The starting design is a nanobody that lays its three CDR loops over a patch of strands and a neighboring helix on its target, the molybdopterin synthase sulfur carrier subunit from unclassified Acidobacteriota. Every structure and binding effect here is a computer prediction, not a measurement.

The target sequence is: MAVVFLIPGALRELAGNRGEVRVAGAPGTIGEALSLLWAECPAVRDRVITERGDVRPHINIFVDGENIHDAGGLGAPVGDGSEVLLLPAISGGASG

The starting nanobody is: QWQLVESGGGLVQAGGSLRLSCTASGFTSDDYLTAWYRQTAGNEREWVAFIFGRSFKVYAKSVKGRFTISRDNAKNTVYLQMNSLKPEDTAVYYCATAFFNPEYGPYETYWGQGTPVTVSS

Predicted starting complex, target first:
């Protein structure tokens, strides 16, 4: 099967206006899964990681409901059918 | 334009349950998330849980296993079911909804006015 990336609107145009991107293969970690994503959607890479390969500070990556910072960073495991959310930090904005 | 209405707060004894609701209007897609935060006097708001899209859910450690976030798509409403409540859960609970405007890029976050929850011992 595959890993499914959920792409919020902040990144969606960079993924060809897809809200979900499915990457085929058998990645064992989120880092491996992201490499497959970069091959599919190269433009998303620069918004998510630095040129040094680190996740940008304002980007949160969740795998199956867990932030990867709590699960080993880019070494965090993924499995068949895992859902991955790429979420830019949500801060600021008006409320009533 | 976008409005959030929280409800369901109140006074409850420790060990009890409450269900909070956050009803939103103006959404045109599932490209948004809804989060619950809580705040006690003199402290910053503490994130509690969020739901993105149909069913992607994330919980803070302090509430995992006791709180459940869910969505009723037909009513455009997100719920926070709070079980096994403790006095430490006493706070004003806020929902917030963020969405992305494709033309301008950044997420916009909208907050409700809050619904107070008091858990007595």
């Amino acid at each position: 099967m595959a890993v499914v990336f959920l792409i919020p609107g902040a990144l969606r145009e960079l993924a060809g206006n897809r809200g979900e991107v499915r990457v085929a293969g058998a990645p064992g970690t989120i880092g491996e899964a992201l490499s497959l994503l970069w091959a599919e959607c190269p433009a998303v890479r620069d918004r998510v990681i630095t040129e040094r390969g680190d996740v940008r500070p304002h980007i949160n990556i969740f795998v199956d409901g867990e932030n990867i910072h709590d699960a080993g960073g880019l070494g965090a495991p993924v499995g068949d059918g895992s859902e991955v959310l790429l979420l830019p930090a949500i801060s600021g904005g008006a409320s009533g | 334009q976008w409005q959030l209405v929280e409800s369901g707060g109140g006074l409850v004894q420790a060990g009890g349950s409450l269900r909070l609701s956050c009803t939103a209007s103006g959404f045109t897609s599932d490209d948004y998330l809804t989060a619950w935060y809580r705040q006690t006097a003199g402290n910053e708001r503490e994130w509690v849980a969020f739901i993105f899209g149909r069913s992607f859910k994330v919980y803070a450690k302090s509430v995992k296993g006791r709180f459940t976030i869910s969505r009723d798509n037909a009513k455009n409403t997100v719920y926070l079911q709070m079980n096994s409540l403790k006095p430490e859960d006493t706070a004003v609970y806020y929902c917030a909804t963020a969405f992305f405007n494709p033309e301008y890029g950044p997420y916009e976050t909208y907050w409700g006015q809050g619904t107070p929850v008091t858990v007595s011992s």

Numbering runs sequentially along each chain, without an antibody scheme. In the binder's CDR2, Phe50, Phe52 and Phe56 cover a hydrophobic surface formed by the target's Leu6, Pro8, Phe62, Leu85 and Leu87, with binder Val58 alongside. In CDR1, Asp31 makes a salt bridge with target Arg12 and a hydrogen bond to the Gly9 backbone, while Leu33 rests on target Leu87 and Ile90. From CDR3, Phe100 lies against the target helix at Gly9 and Ala10, and Ala98 and Tyr107 meet target Ile90. Framework Lys64 pairs with target Glu66. Each candidate is made from the best binder so far, which we call the template, and is compared with it.

What happens with Phe50→Tyr and Phe56→His, both in CDR2? The pair is predicted to be strongly deleterious. Both phenylalanines sit on target Phe62 and Leu85, and without them no reliable binding mode emerges. Burying a hydroxyl and a polar imidazole on that greasy surface is probably costly.

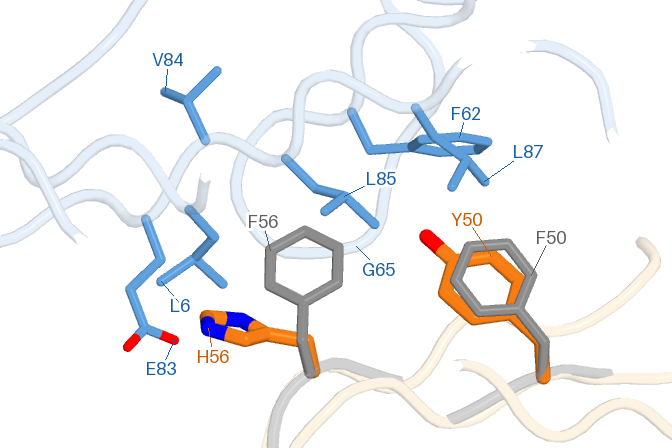
Phe56→His and Phe50→Tyr are overlaid on the template's pose near target Leu6, Phe62, Leu85 and Leu87, with old side chains gray, new ones orange and target residues blue. Here and below, any dashes link polar atoms that lie close in one sampled model; the text counts only contacts that most of the models share.

How about Lys57→Tyr in CDR2 with Phe100→Ser in CDR3? This is computed to be unfavorable. Position 57 only grazes target Gly65 either way, whereas serine gives up the ring's packing on target Gly9 and Ala10 and just brushes Gly9. Lost cover over the helix is the likelier cause.

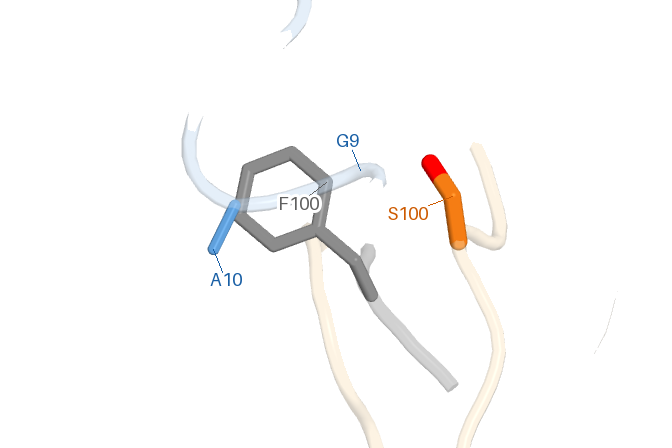
Phe100→Ser is shown beside target Gly9 and Ala10.

Suppose we combine Asp31→Gly, Phe50→Tyr, Phe56→Asp and Gly105→Tyr: what follows? The predicted effect is strongly deleterious, and the binder cannot be placed with confidence. Glycine removes the carboxylate that pairs with target Arg12, and Asp56 would put a negative charge among target leucines and near the acidic Asp64 and Glu83. Either could hurt; position 105 has no stable contact to lose.

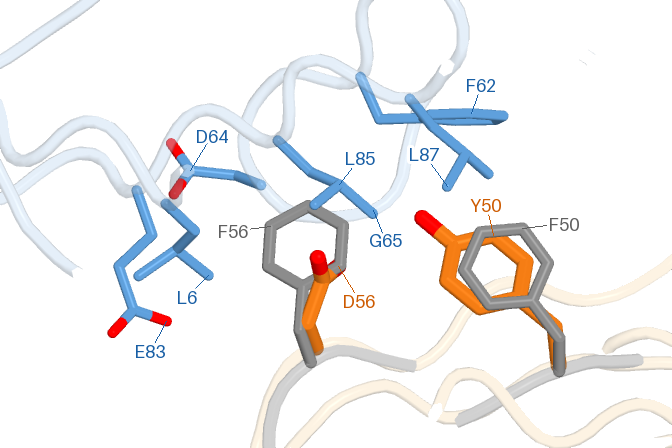
Phe56→Asp and Phe50→Tyr are overlaid on the template's pose near target Phe62, Asp64, Glu83 and Leu85.

What do Leu33→Phe, Phe56→Trp, Pro102→Asn and Thr109→Leu do together? They are computed to be highly unfavorable, leaving no dependable complex. In the template, CDR3's Pro102 and Thr109 have little or no contact, while Leu33 and Phe56 lie against target leucines. Larger side chains at those latter sites may crowd the fit.

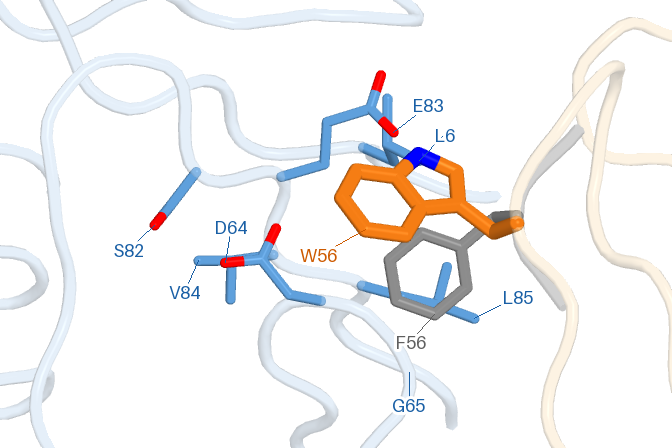
Phe56→Trp is overlaid on the template's pose near target Leu6, Asp64, Glu83 and Leu85.

And if the substitutions are Phe56→Tyr and Phe100→Asp? This candidate is predicted to be strongly deleterious, with no trustworthy pose. Tyrosine adds a hydroxyl to the ring covering target Leu6, Phe62 and Leu85, and aspartate replaces the ring on the helix with a charge. Two nonpolar contacts probably suffer at once.

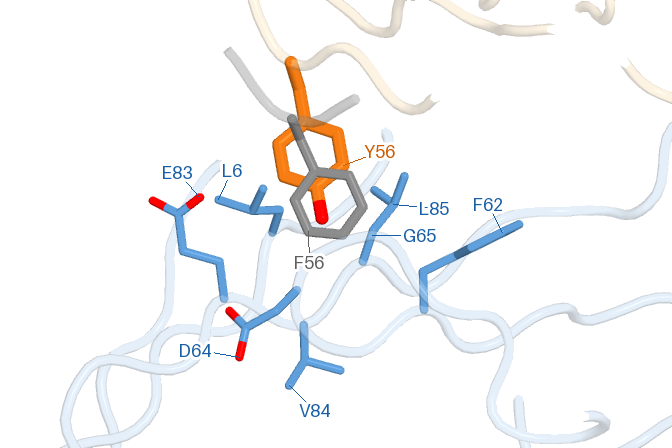
Phe56→Tyr appears among target Leu6, Phe62, Glu83 and Leu85.

How does Phe56→Met fare alongside Gly105→Val? It is computed to be unfavorable. Methionine still reaches target Leu6, Phe62, Glu83 and Leu85 and adds Val84, but leaves Asp64 and Gly65. The binder shifts, its Phe100 trading target Ala10 for Pro8 and Leu87, while Val105 finds no lasting partner. A flexible chain seems to fit this surface less well than a flat ring.

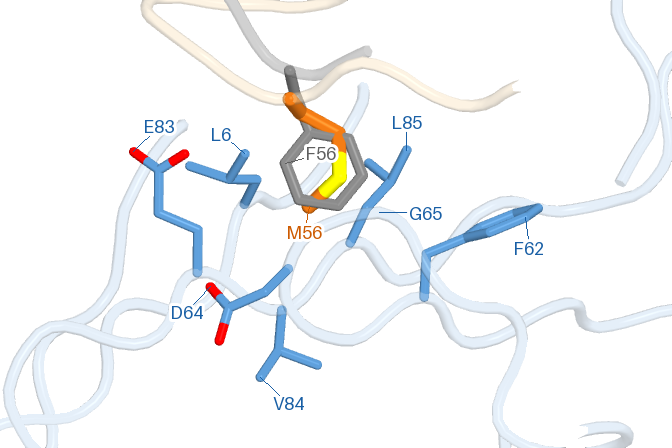
Phe56→Met is drawn with target Leu6, Phe62, Val84 and Leu85.

What would you expect from Phe52→Tyr with Phe100→Trp? The combination is predicted to be beneficial, and both substitutions enter the template. Tyr52 keeps the packing on target Leu6, Pro8 and Leu85, so this site seems to have room for a hydroxyl. Trp100 rests on target Gly9, though no longer on Ala10. Both positions stay aromatic, but the contacts do not explain the gain or say which change supplies it.

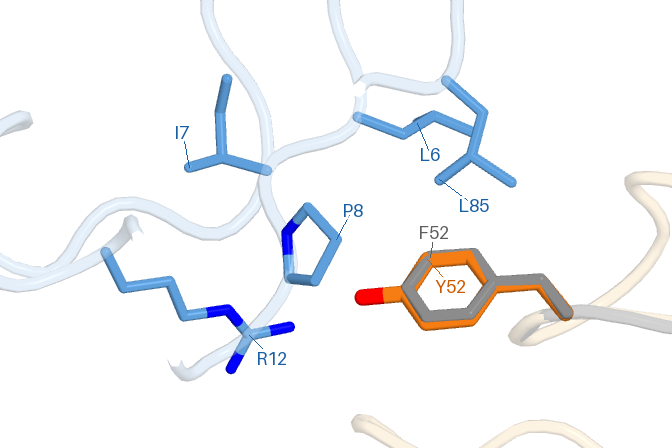
Phe52→Tyr is shown with target Leu6, Pro8, Arg12 and Leu85.

Where do Asp31→His, Phe50→Trp, Trp100→Ser and Thr109→Ala take us? The computed result is highly unfavorable. His31 loses the salt bridge to target Arg12 and the hydrogen bond to Gly9, Trp50 no longer meets target Phe62, and neither Ser100 nor Ala109 holds a contact. The binder moves, lifting its Val58 off target Phe62 and Gly65. The damage is probably shared among several sites.

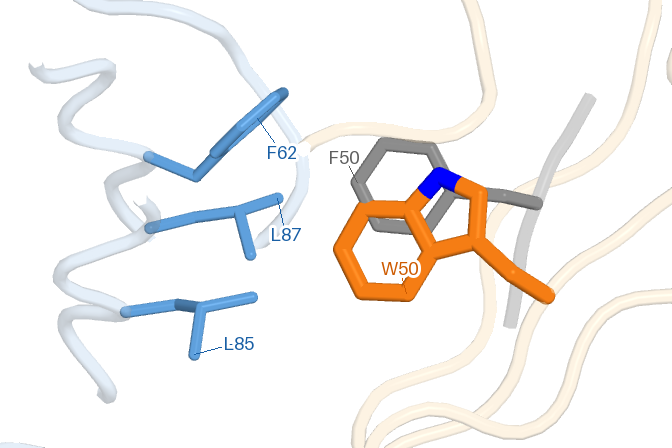
Phe50→Trp appears beside target Phe62, Leu85 and Leu87.

What of Leu33→Tyr, Tyr52→Trp, Lys57→Leu and Tyr107→Trp? Together they are predicted to be strongly deleterious, and the binder's position becomes uncertain. In the template, Leu33 meets target Leu87, Tyr52 covers target Leu6, Pro8 and Leu85, and Tyr107 touches target Ala10 and Ile90. Enlarging all three may exceed the available room.

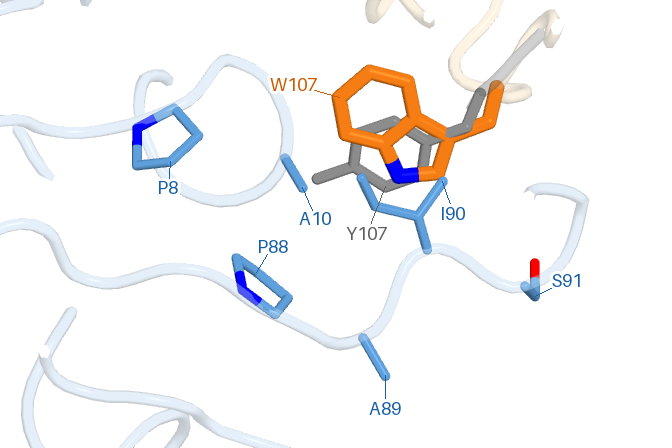
Tyr107→Trp is overlaid on the template's pose near target Ala10, Pro88 and Ile90.

How does the design respond to Asp31→Gln, Tyr52→Val, Val58→Ser and Thr109→His? This set is computed to be highly unfavorable, with no convincing complex. Neutral glutamine cannot form the salt bridge to target Arg12. Val52 and Ser58 also offer less nonpolar surface to the target's strands, so charge pairing and packing may both weaken.

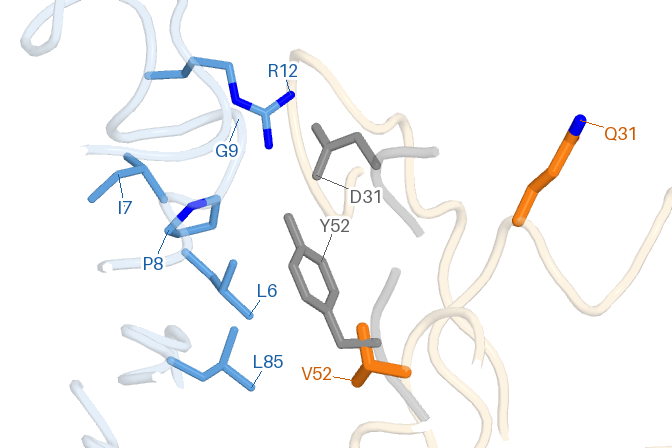
Tyr52→Val and Asp31→Gln are shown near target Leu6, Pro8, Gly9 and Arg12.

What if two neighbors change, Phe56→His and Lys57→Glu? The prediction is strongly deleterious, and no reliable pose results. Lys57 only skims target Gly65, so the loss of Phe56's broad hydrophobic contact is the likelier cause, although a new acid near the target's Asp64 and Glu66 could contribute.

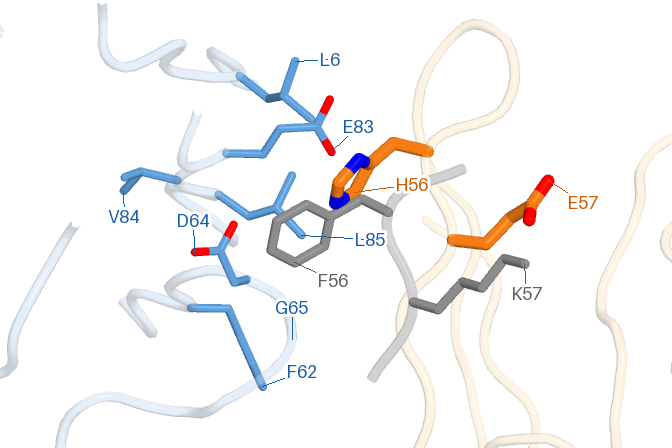
Phe56→His and Lys57→Glu appear with target Phe62, Asp64, Gly65 and Leu85.

And Phe56→His paired with Tyr52→Gly? That is computed to be highly unfavorable, leaving the binding mode unresolved. Both original rings lie on target Leu6 and Leu85. Removing one and making the other polar would presumably leave those leucines poorly covered.

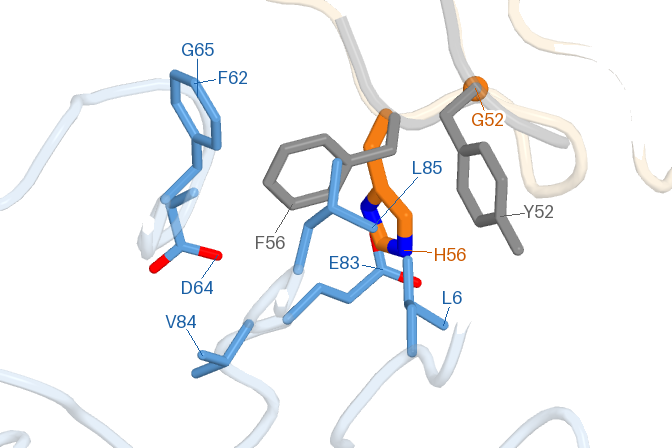
Phe56→His and Tyr52→Gly are overlaid on the template's pose near target Leu6, Phe62 and Leu85.

What comes of Tyr32→Thr in CDR1 and Ala98→Ser in CDR3? They are predicted to be beneficial, and the template takes both. Position 32 has no persistent contact before or after, and serine meets target Ile90 as alanine does. The gains lie elsewhere: binder Leu33 reaches target Ala94, and framework Tyr37 rests against target Gly93 and hydrogen-bonds to its backbone. The pair may help the target's tail settle against the binder, though neither substitution is tested alone.

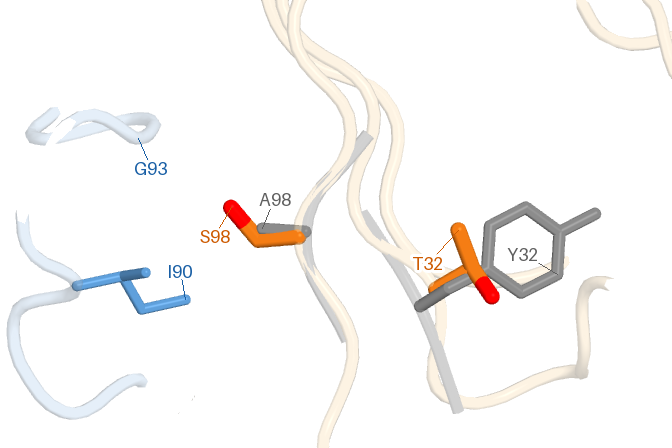
Ala98→Ser and Tyr32→Thr are drawn with target Ile90 and Gly93.

How would you judge Asp30→Glu, Tyr52→Leu, Phe56→Ile and Tyr107→Trp? The computed effect is highly unfavorable, and no pose can be trusted. In this template, Asp30 forms a salt bridge and Tyr52 a hydrogen bond with target Arg12, while Tyr107 bonds to the target's Gly9 backbone. All three links are put at risk. Leucine and isoleucine remain hydrophobic, but their branched shapes may not cover the strands as rings do.

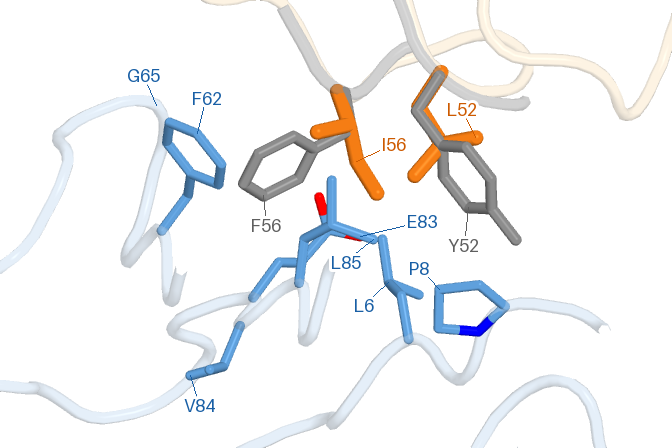
Phe56→Ile and Tyr52→Leu are overlaid on the template's pose near target Leu6, Pro8, Phe62 and Leu85.

What does Phe50→Glu do with Phe56→Val? The candidate is predicted to be strongly deleterious and finds no clear placement. Phe50 lies on target Phe62, Leu85, Leu87 and Ala94, none of which offers a countercharge for glutamate. Valine is probably also too short to span the patch under Phe56.

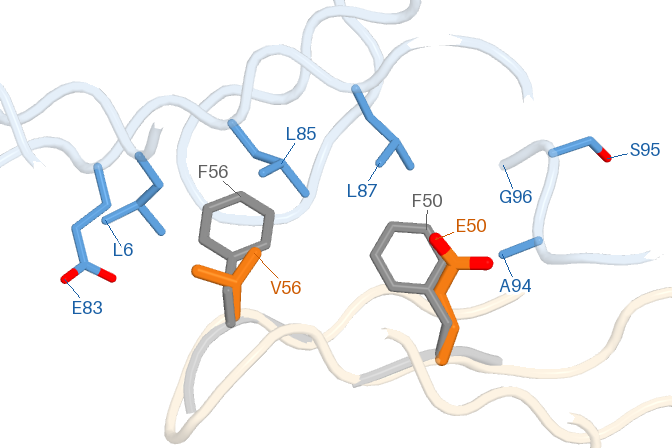
Phe56→Val and Phe50→Glu are overlaid on the template's pose near target Leu6, Leu85, Leu87 and Ala94.

What about Asp30→Glu, Asp31→Ile, Phe56→Met and Thr109→Ser? These are computed to be highly unfavorable. Both salt bridges to target Arg12 disappear, as does Asp31's bond to target Gly9, and Met56 retains only target Leu6, Glu83 and Leu85. The binder shifts: position 109 moves its backbone partner from target Ser91 to Ala94, and binder Tyr37 lets go of target Gly93. Keeping a negative charge at position 30 is apparently not enough to hold the arginine here.

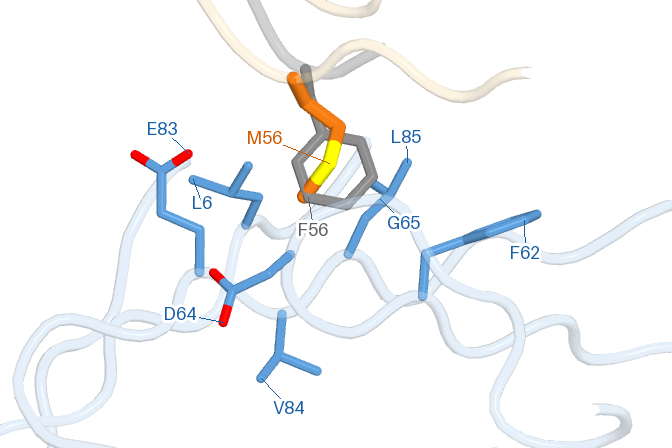
Phe56→Met is shown among target Leu6, Phe62, Glu83 and Leu85.

Which way do Phe56→Lys and Thr109→Ser move the design? They are predicted to be strongly deleterious. Lysine does form a salt bridge with target Glu83, but of the ring's packing it keeps only target Leu6. In the altered pose, binder Asp30 loses its bridge to target Arg12, and Ser109 lacks threonine's hydrogen bond to target Ser91. The new ion pair, even with added packing by binder Leu33 and Tyr52, seems unable to repay these losses.

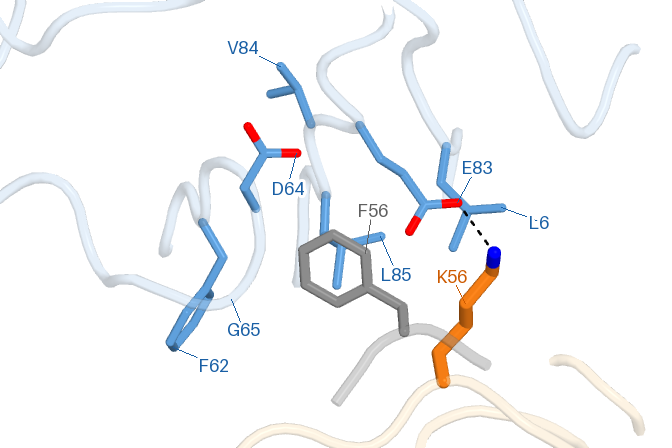
Phe56→Lys appears with target Leu6, Phe62, Asp64 and Glu83.

Suppose one side chain shrinks and another grows, as in Phe50→Gly and Phe56→Trp: what then? The exchange is computed to be highly unfavorable, yielding no dependable complex. Glycine removes a ring from target Phe62, Leu85 and Leu87, and extra bulk anchored at position 56 probably cannot fill that gap.

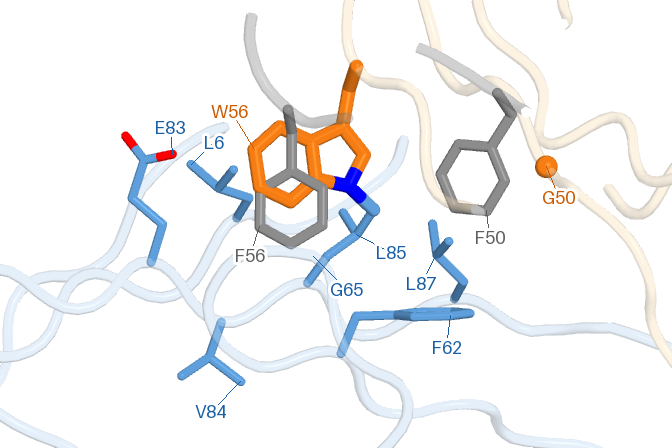
Phe56→Trp and Phe50→Gly are overlaid on the template's pose near target Leu6, Phe62, Leu85 and Leu87.

What follows from Lys57→Pro, Phe99→Val, Glu103→Gly and Pro106→Val? The group is predicted to be beneficial, and all four join the template. Proline grazes target Gly65 as lysine does, and the three CDR3 positions have no stable contact before or after. Binder Tyr107 gains packing on target Ala10, while binder Leu33 and Tyr37 lose contacts with target Gly93 and Ala94. These contacts do not explain the improvement; a change in loop shape or flexibility might.

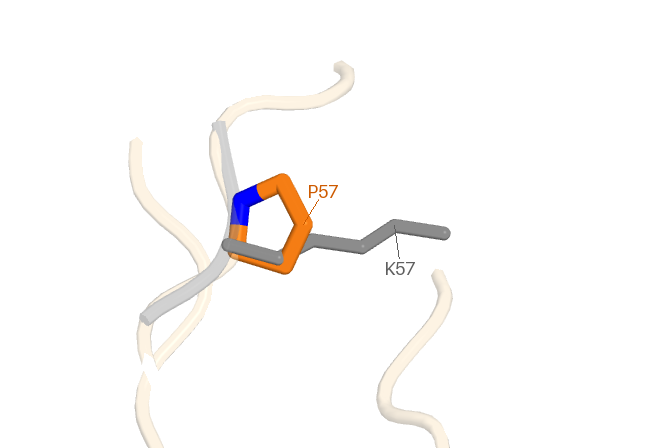
Lys57→Pro is shown with no target residue near enough to be drawn.

This candidate is the best overall, and it is computed to be far more favorable than the start, with a confidently predicted interface. It carries Tyr32→Thr, Phe52→Tyr, Lys57→Pro, Ala98→Ser, Phe99→Val, Phe100→Trp, Glu103→Gly and Pro106→Val.

Its sequence is: QWQLVESGGGLVQAGGSLRLSCTASGFTSDDTLTAWYRQTAGNEREWVAFIYGRSFPVYAKSVKGRFTISRDNAKNTVYLQMNSLKPEDTAVYYCATSVWNPGYGVYETYWGQGTPVTVSS

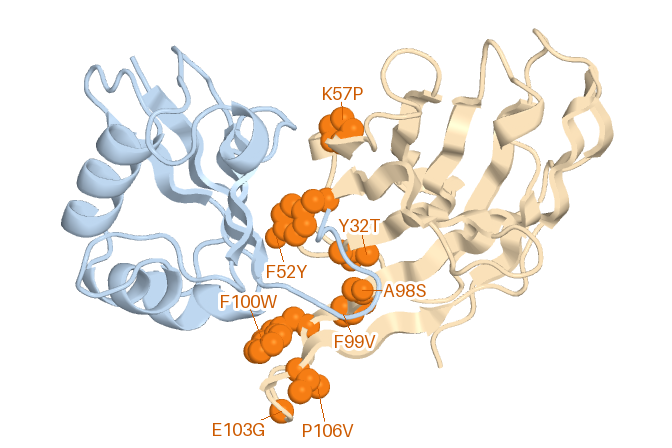
The whole final complex is shown with the target pale blue, the binder pale orange and side chains that differ from the start as orange spheres.

So what does this target want from a binder? The predictions favor aromatic cover over its Leu6, Pro8, Phe62, Leu85 and Leu87, supplied by binder Phe50, Tyr52 and Phe56 and flanked by the smaller nonpolar Leu33 and Val58. Every candidate that replaces Phe50 or Phe56 fares worse, although each carries more than one substitution. At the target helix, they favor aspartates at binder positions 30 and 31 for target Arg12, and aromatic residues at 100 and 107, where tryptophan and tyrosine both pack and hydrogen-bond to the backbone. Around the edge, framework Lys61 and Lys64 pair with target Asp70 and Glu66, and framework Tyr37 holds target Gly92.

The predictions argue against putting charge, polarity or a different shape at binder positions 50 and 56, giving up the rings at 52 and 100, or removing the acid at 31. The favorable candidates keep this core, either exchanging one aromatic residue for another at 52 and 100 or altering loop positions that have little direct contact with the target.